The target is a flagellar basal-body/hook protein C-terminal domain-containing protein from Alphaproteobacteria.

Target sequence: MLSSLKAGFLFLFLTLIAGGTSTLYAKTSASQDALAQAQRTLTDAMKANNVRLRVASENMANNKTADYVPKKIEMKAKKDPKTKSTSVAVKSITQDKNQMIEVYDPTHPRADAQGRVNMPKLDPLMTMMDMHQAKLENERAMKSYQMTTDMRQRTLQMMN

Starting minibinder sequence: MDVLESLGEDIEDQLGFIDNPALFNALADAAESFFDLARDLVDDDDDDDDDEEEEELRRRALAAIARARRRLRRRRRRRR

Predicted structure:
């Protein structure tokens, strides 16, 4: 009888401890998963923006380069099948042949017999505005990442 | 306590600058989960006044995130 009561009490005590720690562990794990997912989404955005900036910079640097075909970046949504969170990734970088124009310049080294040269048809002002927006979005993502890192560190401090 | 209030304000300000829904939701969802956990992790110093203050700060931070979500929806609806 006494051994049966001691075993029952010990089992109940162990069950209560496991139940309490399991609940806090589940909440901590959910918060860490959300922070990790946020950091993945922010990192994906920064990577995509860096490629966007690099492509725009190359197009800008070659805006007056004969036979240069401007590059076009295509983005795609990237979904986490478990959380259904959406981030961004680069799908492809292709040449945009629709951004070419023939100009008359018979003095150009690449001019044909009729004095025509194939040149990029890029709007430098629009390209600069797009680069500025990509830079701002990248700065926002970087600051947001720092905030998620701060939240993670504070969580660790709270658990000590 | 001032740490939680300051972070909540900083998060609301940052969310106001984000138009990309994926970036917005990433920060907003992480912040909501953090504030929900932060209440449970803070040591209870046995003072009911401290509990009320912490809960008020959590409510204010979550309300700020909700306001930011409403502002994002309004910004995306408006034509330029």
């Amino acid at each position: 009888m006494l051994s049966s009561l001691k075993a029952g009490f010990l089992f109940l005590f162990l069950t209560l401890i496991a139940g309490g720690t399991s609940t806090l562990y589940a909440k901590t794990s959910a918060s860490q998963d959300a922070l990790a997912q946020a950091q993945r989404t922010l990192t994906d955005a920064m990577k995509a923006n860096n490629v966007r900036l690099r492509v725009a910079s190359e197009n800008m640097a070659n805006n007056k380069t004969a036979d240069y075909v401007p590059k076009k970046i295509e983005m795609k949504a990237k979904k986490d099948p478990k959380t259904k969170s959406t981030s961004v990734a680069v799908k492809s970088i292709t040449q945009d042949k629709n951004q070419m124009i023939e100009v008359y310049d018979p003095t150009h080294p690449r001019a044909d017999a009729q004095g025509r040269v194939n040149m990029p048809k890029l709007d430098p002002l629009m390209t600069m505005m797009d680069m500025h927006q990509a830079k701002l979005e990248n700065e926002r993502a970087m600051k947001s990442y720092q905030m998620t890192t701060d939240m993670r560190q504070r969580t660790l401090q709270m658990m000590n | 306590m001032d740490v939680l209030e300051s972070l909540g304000e900083d998060i609301e300000d940052q969310l106001g600058f984000i138009d990309n829904p994926a970036l917005f939701n990433a920060l907003a969802d992480a912040a909501e989960s953090f504030f929900d956990l932060a209440r449970d992790l803070v040591d209870d110093d046995d003072d009911d006044d401290d509990d009320e203050e912490e809960e008020e700060l959590r409510r204010r931070a979550l309300a700020a995130i909700a306001r930011a979500r409403r502002r994002l929806r309004r910004r995306r609806r408006r034509r330029r």

Every structure and binding outcome below was computed, and none was measured.

## Variant 1

D10F+A22L reduced predicted binding relative to the starting design, the first baseline. Binder Asp10 had only grazed target Met147, while binder Ala22 sat loosely beside target Thr41, Thr86 and Ser87. Both gained hydrophobic bulk, but the variant could not be placed reliably, leaving the cause unclear.

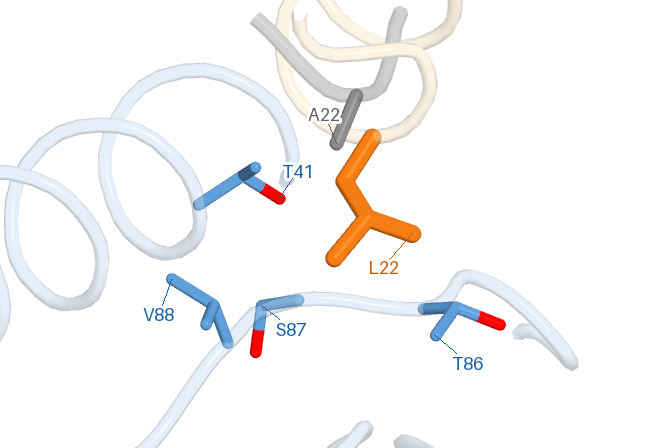
A22L near target Thr41, Thr86 and Ser87, with the old side chain gray, the new one orange and target residues blue. Only one of the repeated predictions is pictured each time, with dashes for its possible hydrogen bonds; a bond that most other predictions lack is treated as absent in the text.

## Variant 2

F17Q+A30L scored below the baseline. Binder Phe17 had rested against target Arg140, and binder Ala30 against target Leu35. No dependable pose emerged, so the loss could reflect either a polar group replacing the ring or crowding by leucine.

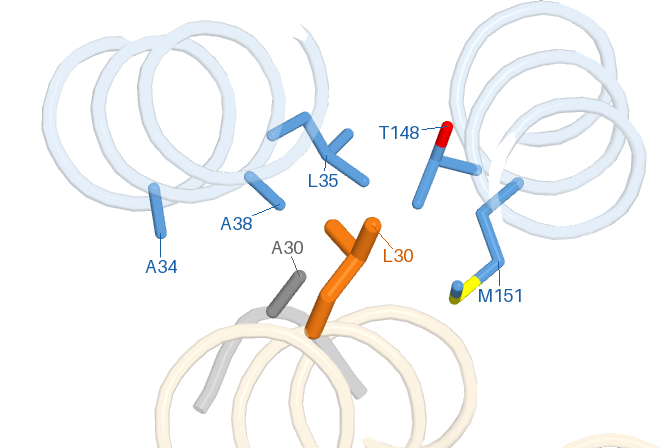
A30L near target Leu35 and Met151, with the variant overlaid on the earlier pose.

## Variant 3

L23I+S33V greatly improved predicted binding and became the baseline. Binder Leu23 had packed against target Glu137; isoleucine also reached Leu42, Ala45 and Ala141. Binder Val33 settled onto target Ser31 and Ala34, which serine had only brushed. Although binder Ala30 lost target Leu35, both branched side chains appeared to fit the helical surface better. Their separate contributions were unresolved.

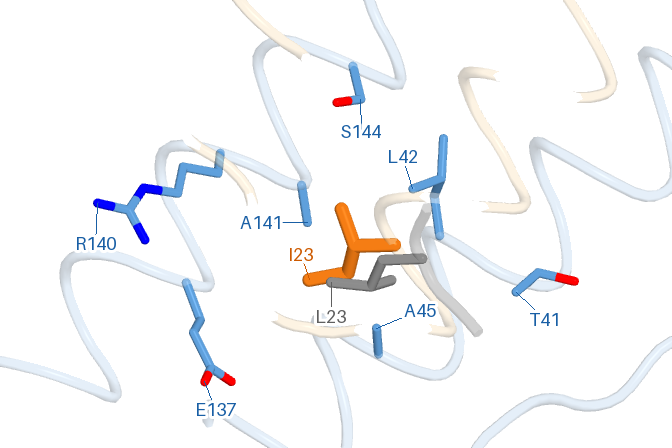
L23I among target Leu42, Ala45, Glu137 and Ala141.

## Variant 4

Q14E+D29F outperformed the baseline in silico and was carried forward. Binder Gln14 had hydrogen-bonded to the backbone of target Arg140. Glutamate instead formed a salt bridge with that arginine, still packing against Lys143 and Met147. Binder Phe29 met target Ala34 and Thr83, where aspartate had no stable partner, and binder Val33 gained target Leu35. Charge pairing and added nonpolar contact may both have helped.

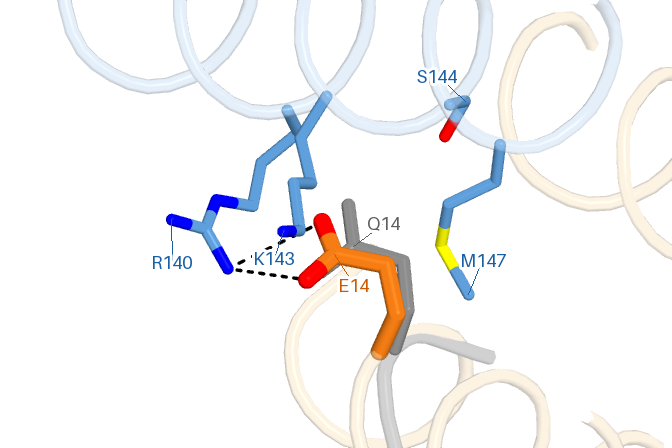
Q14E beside target Arg140, Lys143 and Met147.

## Variant 5

E14K+L37A ranked far lower than the baseline, and the model found no reliable pose. Lysine replaced the binder's acidic partner for target Arg140 and Lys143 with a potentially repulsive charge. Alanine removed most of binder Leu37, which had covered target Thr28, Ser31 and Thr155. Either change could have been costly.

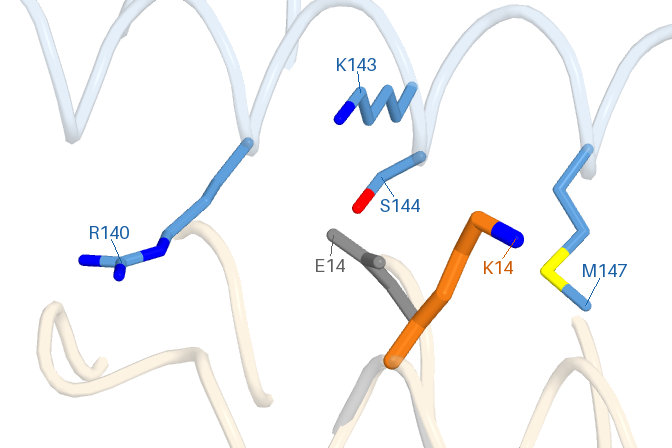
E14K near target Arg140 and Lys143.

## Variant 6

With D10G+N25L+F34L, predicted binding was sharply reduced and the pose became uncertain. Binder Asp10 and Asn25 had offered little contact, whereas binder Phe34 had spanned target Met151, Arg154 and Met158. Losing that broad ring was a plausible cause, though glycine might also have destabilized the first helix.

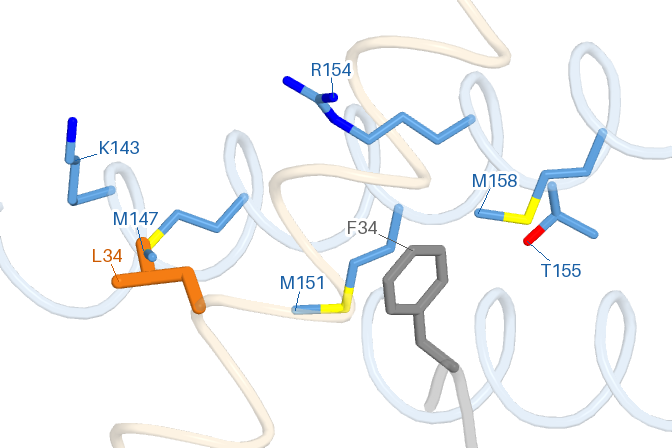
F34L near target Met151, Arg154 and Met158, with the variant overlaid on the earlier pose.

## Variant 7

A26L+A38M was far inferior by the score. Binder Ala26 had nestled against target Ala38, Thr41 and Leu42, and binder Ala38 against target Met158. Larger side chains may have held the helices apart, but without a trustworthy pose this remained an inference.

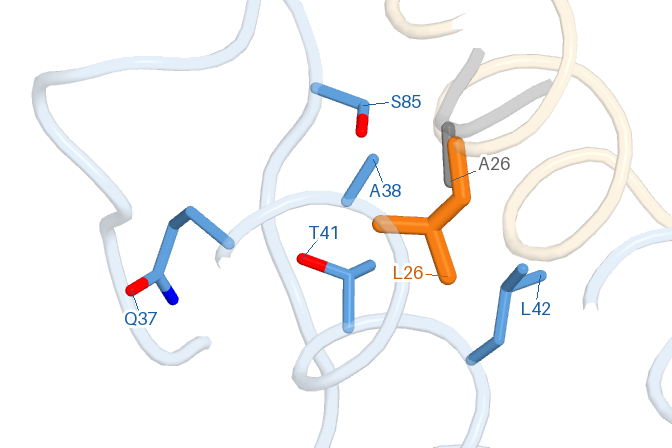
A26L near target Ala38, Thr41 and Leu42, with the variant overlaid on the earlier pose.

## Variant 8

E14R+F34M+L37Q scored far below the baseline, and the binder adopted a different pose. Binder Arg14 lay on target Ser144 and Met147, without the salt bridge to Arg140. Binder Met34 kept target Met151 but left Arg154 and Met158, while binder Gln37 hydrogen-bonded to target Ser31 and lost Thr28 and Thr155. The new contacts apparently did not compensate for the old ones.

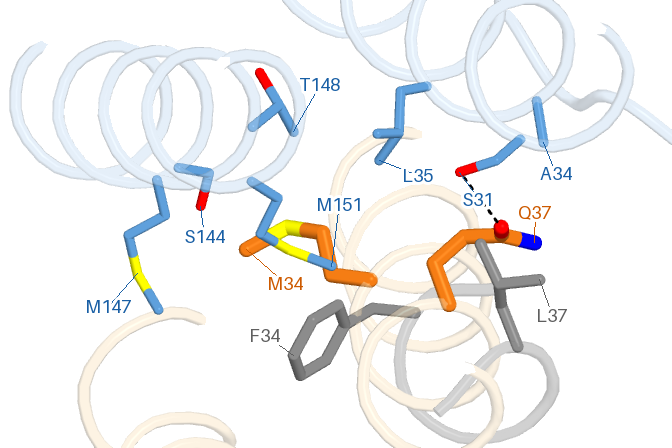
F34M+L37Q near target Ser31, Met147 and Met151, with the old binder overlaid on the new pose.

## Variant 9

I18E+A31L underperformed heavily in silico, giving no credible pose. Binder Ile18, in the loop, had leaned on target Arg140, and binder Ala31 had lain just within reach of target Met151. Glutamate could in principle pair with arginine, but lost nonpolar packing or crowding at position 31 may have outweighed any attraction.

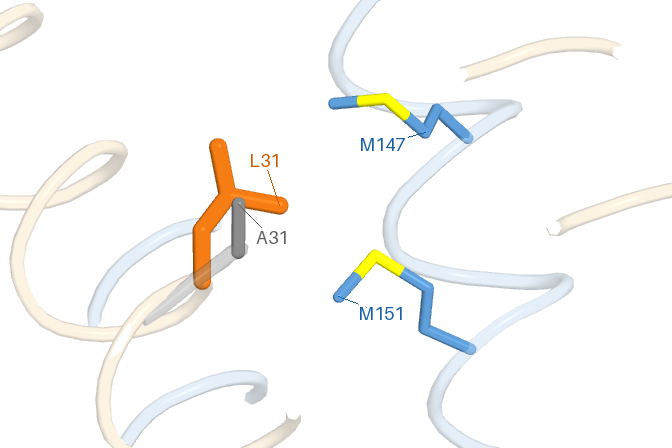
A31L near target Met147 and Met151.

## Variant 10

E14N+F29R ranked lower than the baseline. Binder Asn14 retained target Lys143 and Met147 and hydrogen-bonded to Ser144, but lost the Arg140 salt bridge. Binder Arg29 found no lasting replacement for the ring's contacts with target Ala34 and Thr83, and binder Val33 lost target Leu35. Features gained in variant 4 had been undone together, which probably explained the drop.

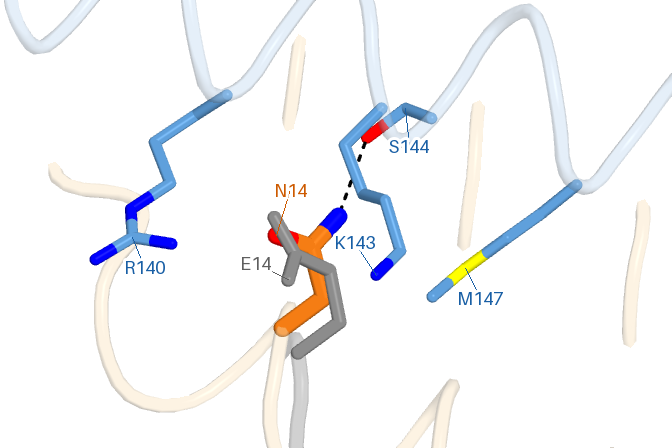
E14N beside target Arg140, Lys143, Ser144 and Met147.

## Variant 11

D10N+F17L left predicted binding essentially unchanged, and the baseline stayed. Binder Asn10 skimmed target Met147 as aspartate had, and binder Leu17 took over the packing against target Arg140. Neither the charge at position 10 nor the ring at 17 seemed necessary.

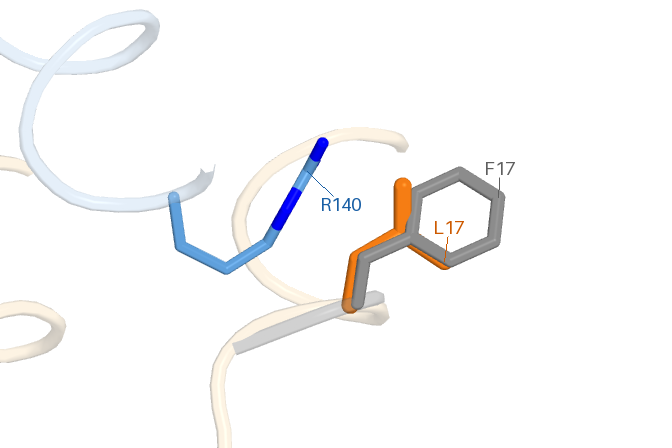
F17L against target Arg140.

## Variant 12

F29A+A64T was inferior by the score. Shortening binder Phe29 removed its contacts with target Ala34 and Thr83, and binder Val33 again lost target Leu35. Position 64, in the binder's third helix, had no steady target contact either way. This pointed toward the missing ring, although an indirect effect of threonine was possible.

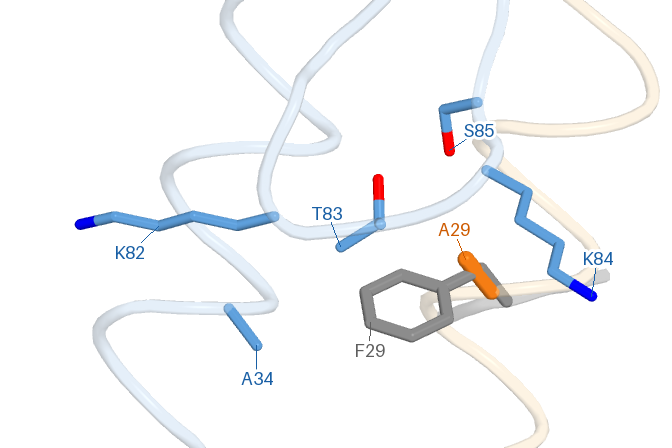
F29A near target Ala34 and Thr83.

## Variant 13

F17I+A22I+A61L improved predicted binding and became the baseline. Binder Ile17 preserved the contact with target Arg140. Binder Ile22 packed against target Ser87, whereas alanine had only grazed Thr41 and Thr86, and binder Leu61 stayed off the interface. Elsewhere, binder Ala30 gained target Met151 and binder Asp36 formed a salt bridge with target Lys27. The fit may have tightened, but no single mutation could be credited.

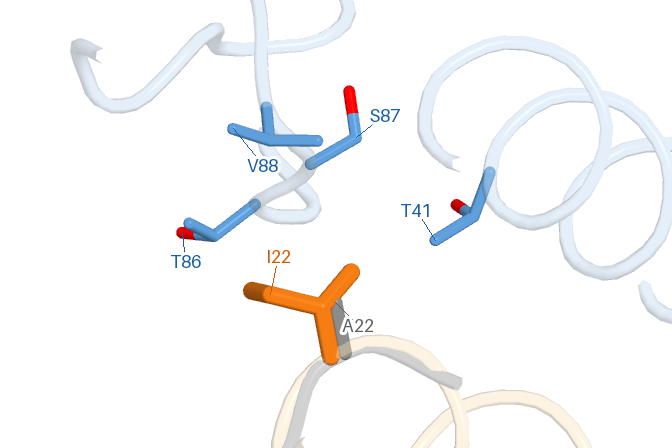
A22I beside target Thr41, Thr86 and Ser87.

## Variant 14

N20D+A31G scored level with the baseline and was not kept. Binder Asn20 had hydrogen-bonded to target Glu137; aspartate kept the packing but brought like charges together. Binder Gly31, like alanine, hardly reached target Met151. The contacts did not explain why the apparent repulsion cost so little.

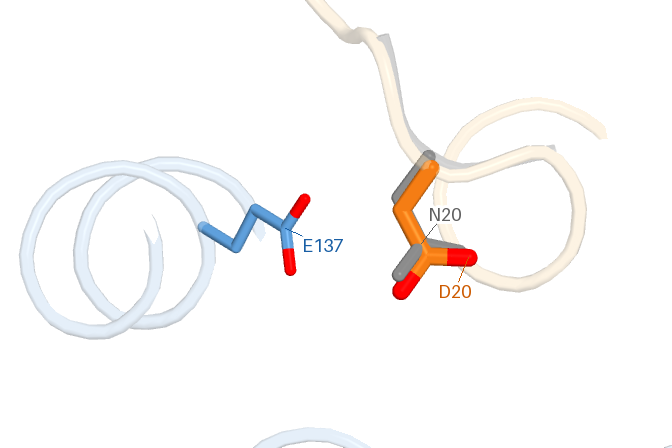
N20D beside target Glu137.

## Variant 15

Predicted binding was about the same with V3E+L7F+A38I, so the baseline stood. Binder Phe7 packed against target Asp150, Met151 and Arg154, which leucine had only brushed, and binder Ile38 kept target Met158. However, binder Glu3 drew away from target Arg154, binder Phe34 lost target Met158, and binder Asp36 and Leu37 lost their interactions with target Lys27. Gains and losses may have cancelled.

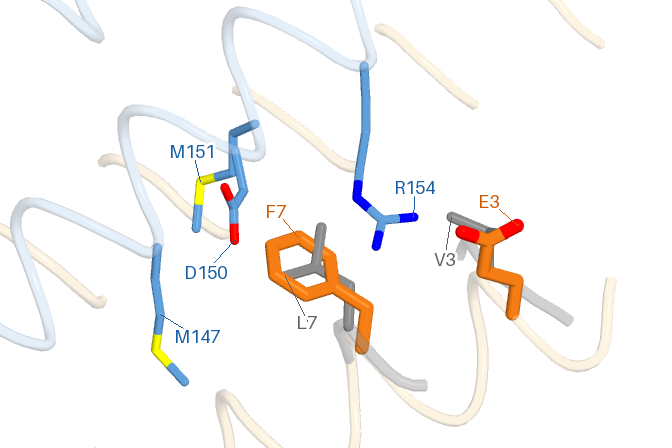
L7F+V3E near target Asp150, Met151 and Arg154.

## Variant 16

N20H+A26V+A38W ranked far lower, with no well-defined pose. The mutations replaced the binder's hydrogen-bond partner for target Glu137 and enlarged the alanines facing target Thr41, Leu42 and Met158. Since changes at positions 20 and 38 had been tolerated before, crowding at 26 was a suspect, though tryptophan's much greater bulk could also have been responsible.

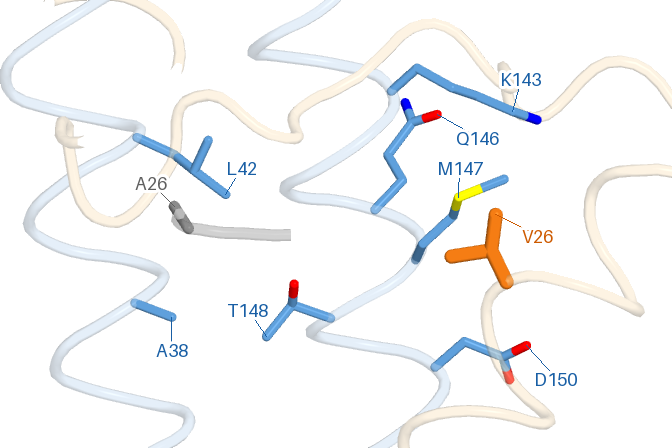
A26V near target Ala38 and Leu42, with the variant overlaid on the earlier pose.

## Variant 17

V3E+L41I performed on a par with the baseline in silico and was set aside. Binder Glu3 this time exchanged valine's packing on target Arg154 for a salt bridge. Binder Ile41 held target Met158 and Met159 but lost Leu24. Any benefit from the charge pair may have been small or offset by the reduced packing.

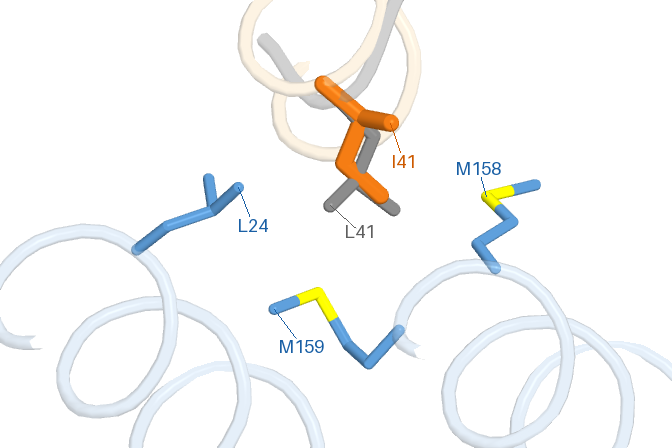
L41I near target Leu24, Met158 and Met159.

## Variant 18

A31D+F34E+D40A greatly reduced predicted binding, and no convincing pose remained. Binder positions 31 and 34 had faced target Met151, with Phe34 also covering Arg154 and Met158. Acids would be expected to suit those methionines poorly. Binder Ala40 also could not keep the salt bridge to target Lys27, so the causes were entangled.

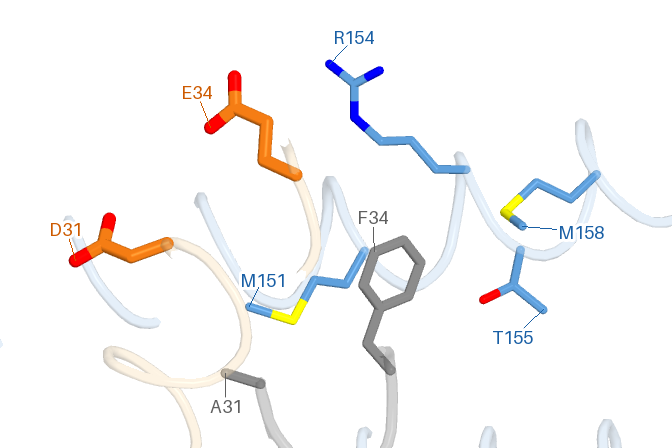
F34E+A31D near target Met151, Arg154 and Met158, with the variant overlaid on the earlier pose.

## Final design

Variant 13 was the best overall, carrying Q14E+F17I+A22I+L23I+D29F+S33V+A61L. It ranked far higher than the starting design, and its interface was predicted with confidence.

Final sequence: MDVLESLGEDIEDELGIIDNPIIFNALAFAAEVFFDLARDLVDDDDDDDDDEEEEELRRRLLAAIARARRRLRRRRRRRR

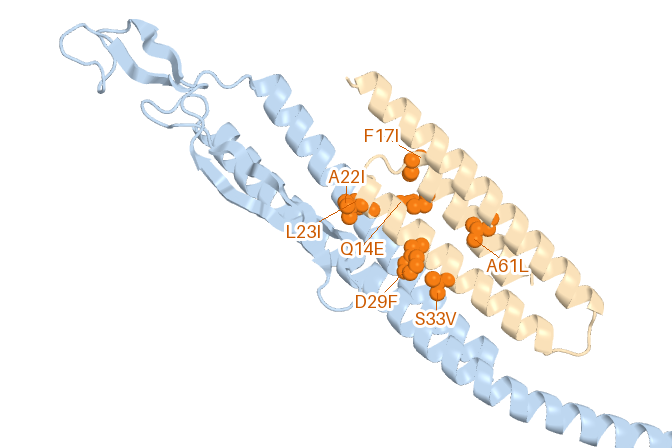
The final complex, with the target pale blue, the binder pale orange and side chains that differ from the start shown as orange spheres.

## What the target wants

The predictions favored a largely hydrophobic face on the binder's second helix. Binder Ile23 covered target Leu42, Ala45 and Ala141, binder Phe29 and Val33 met target Ala34, and binder Ile22 reached target Ser87. Further along, binder Phe34, Leu37 and Leu41 covered a methionine-rich stretch including target Met151, Thr155, Met158 and Met159. Small residues appeared to suit binder positions 26, 30 and 31.

Around this face, the predictions favored an acid at binder position 14 and nonpolar side chains at 17 and 18, all against target Arg140. Binder Asp36 and Asp40 paired with target Lys27. Positions 3, 7, 20 and 41 tolerated some substitution without a net gain.

The changes to avoid, by these predictions, were a positive charge at binder position 14, loss of the ring at 29 or 34, a small or polar residue at 37, and added bulk at 26, 30 or 31. Because every variant combined mutations, each of these preferences remained an inference.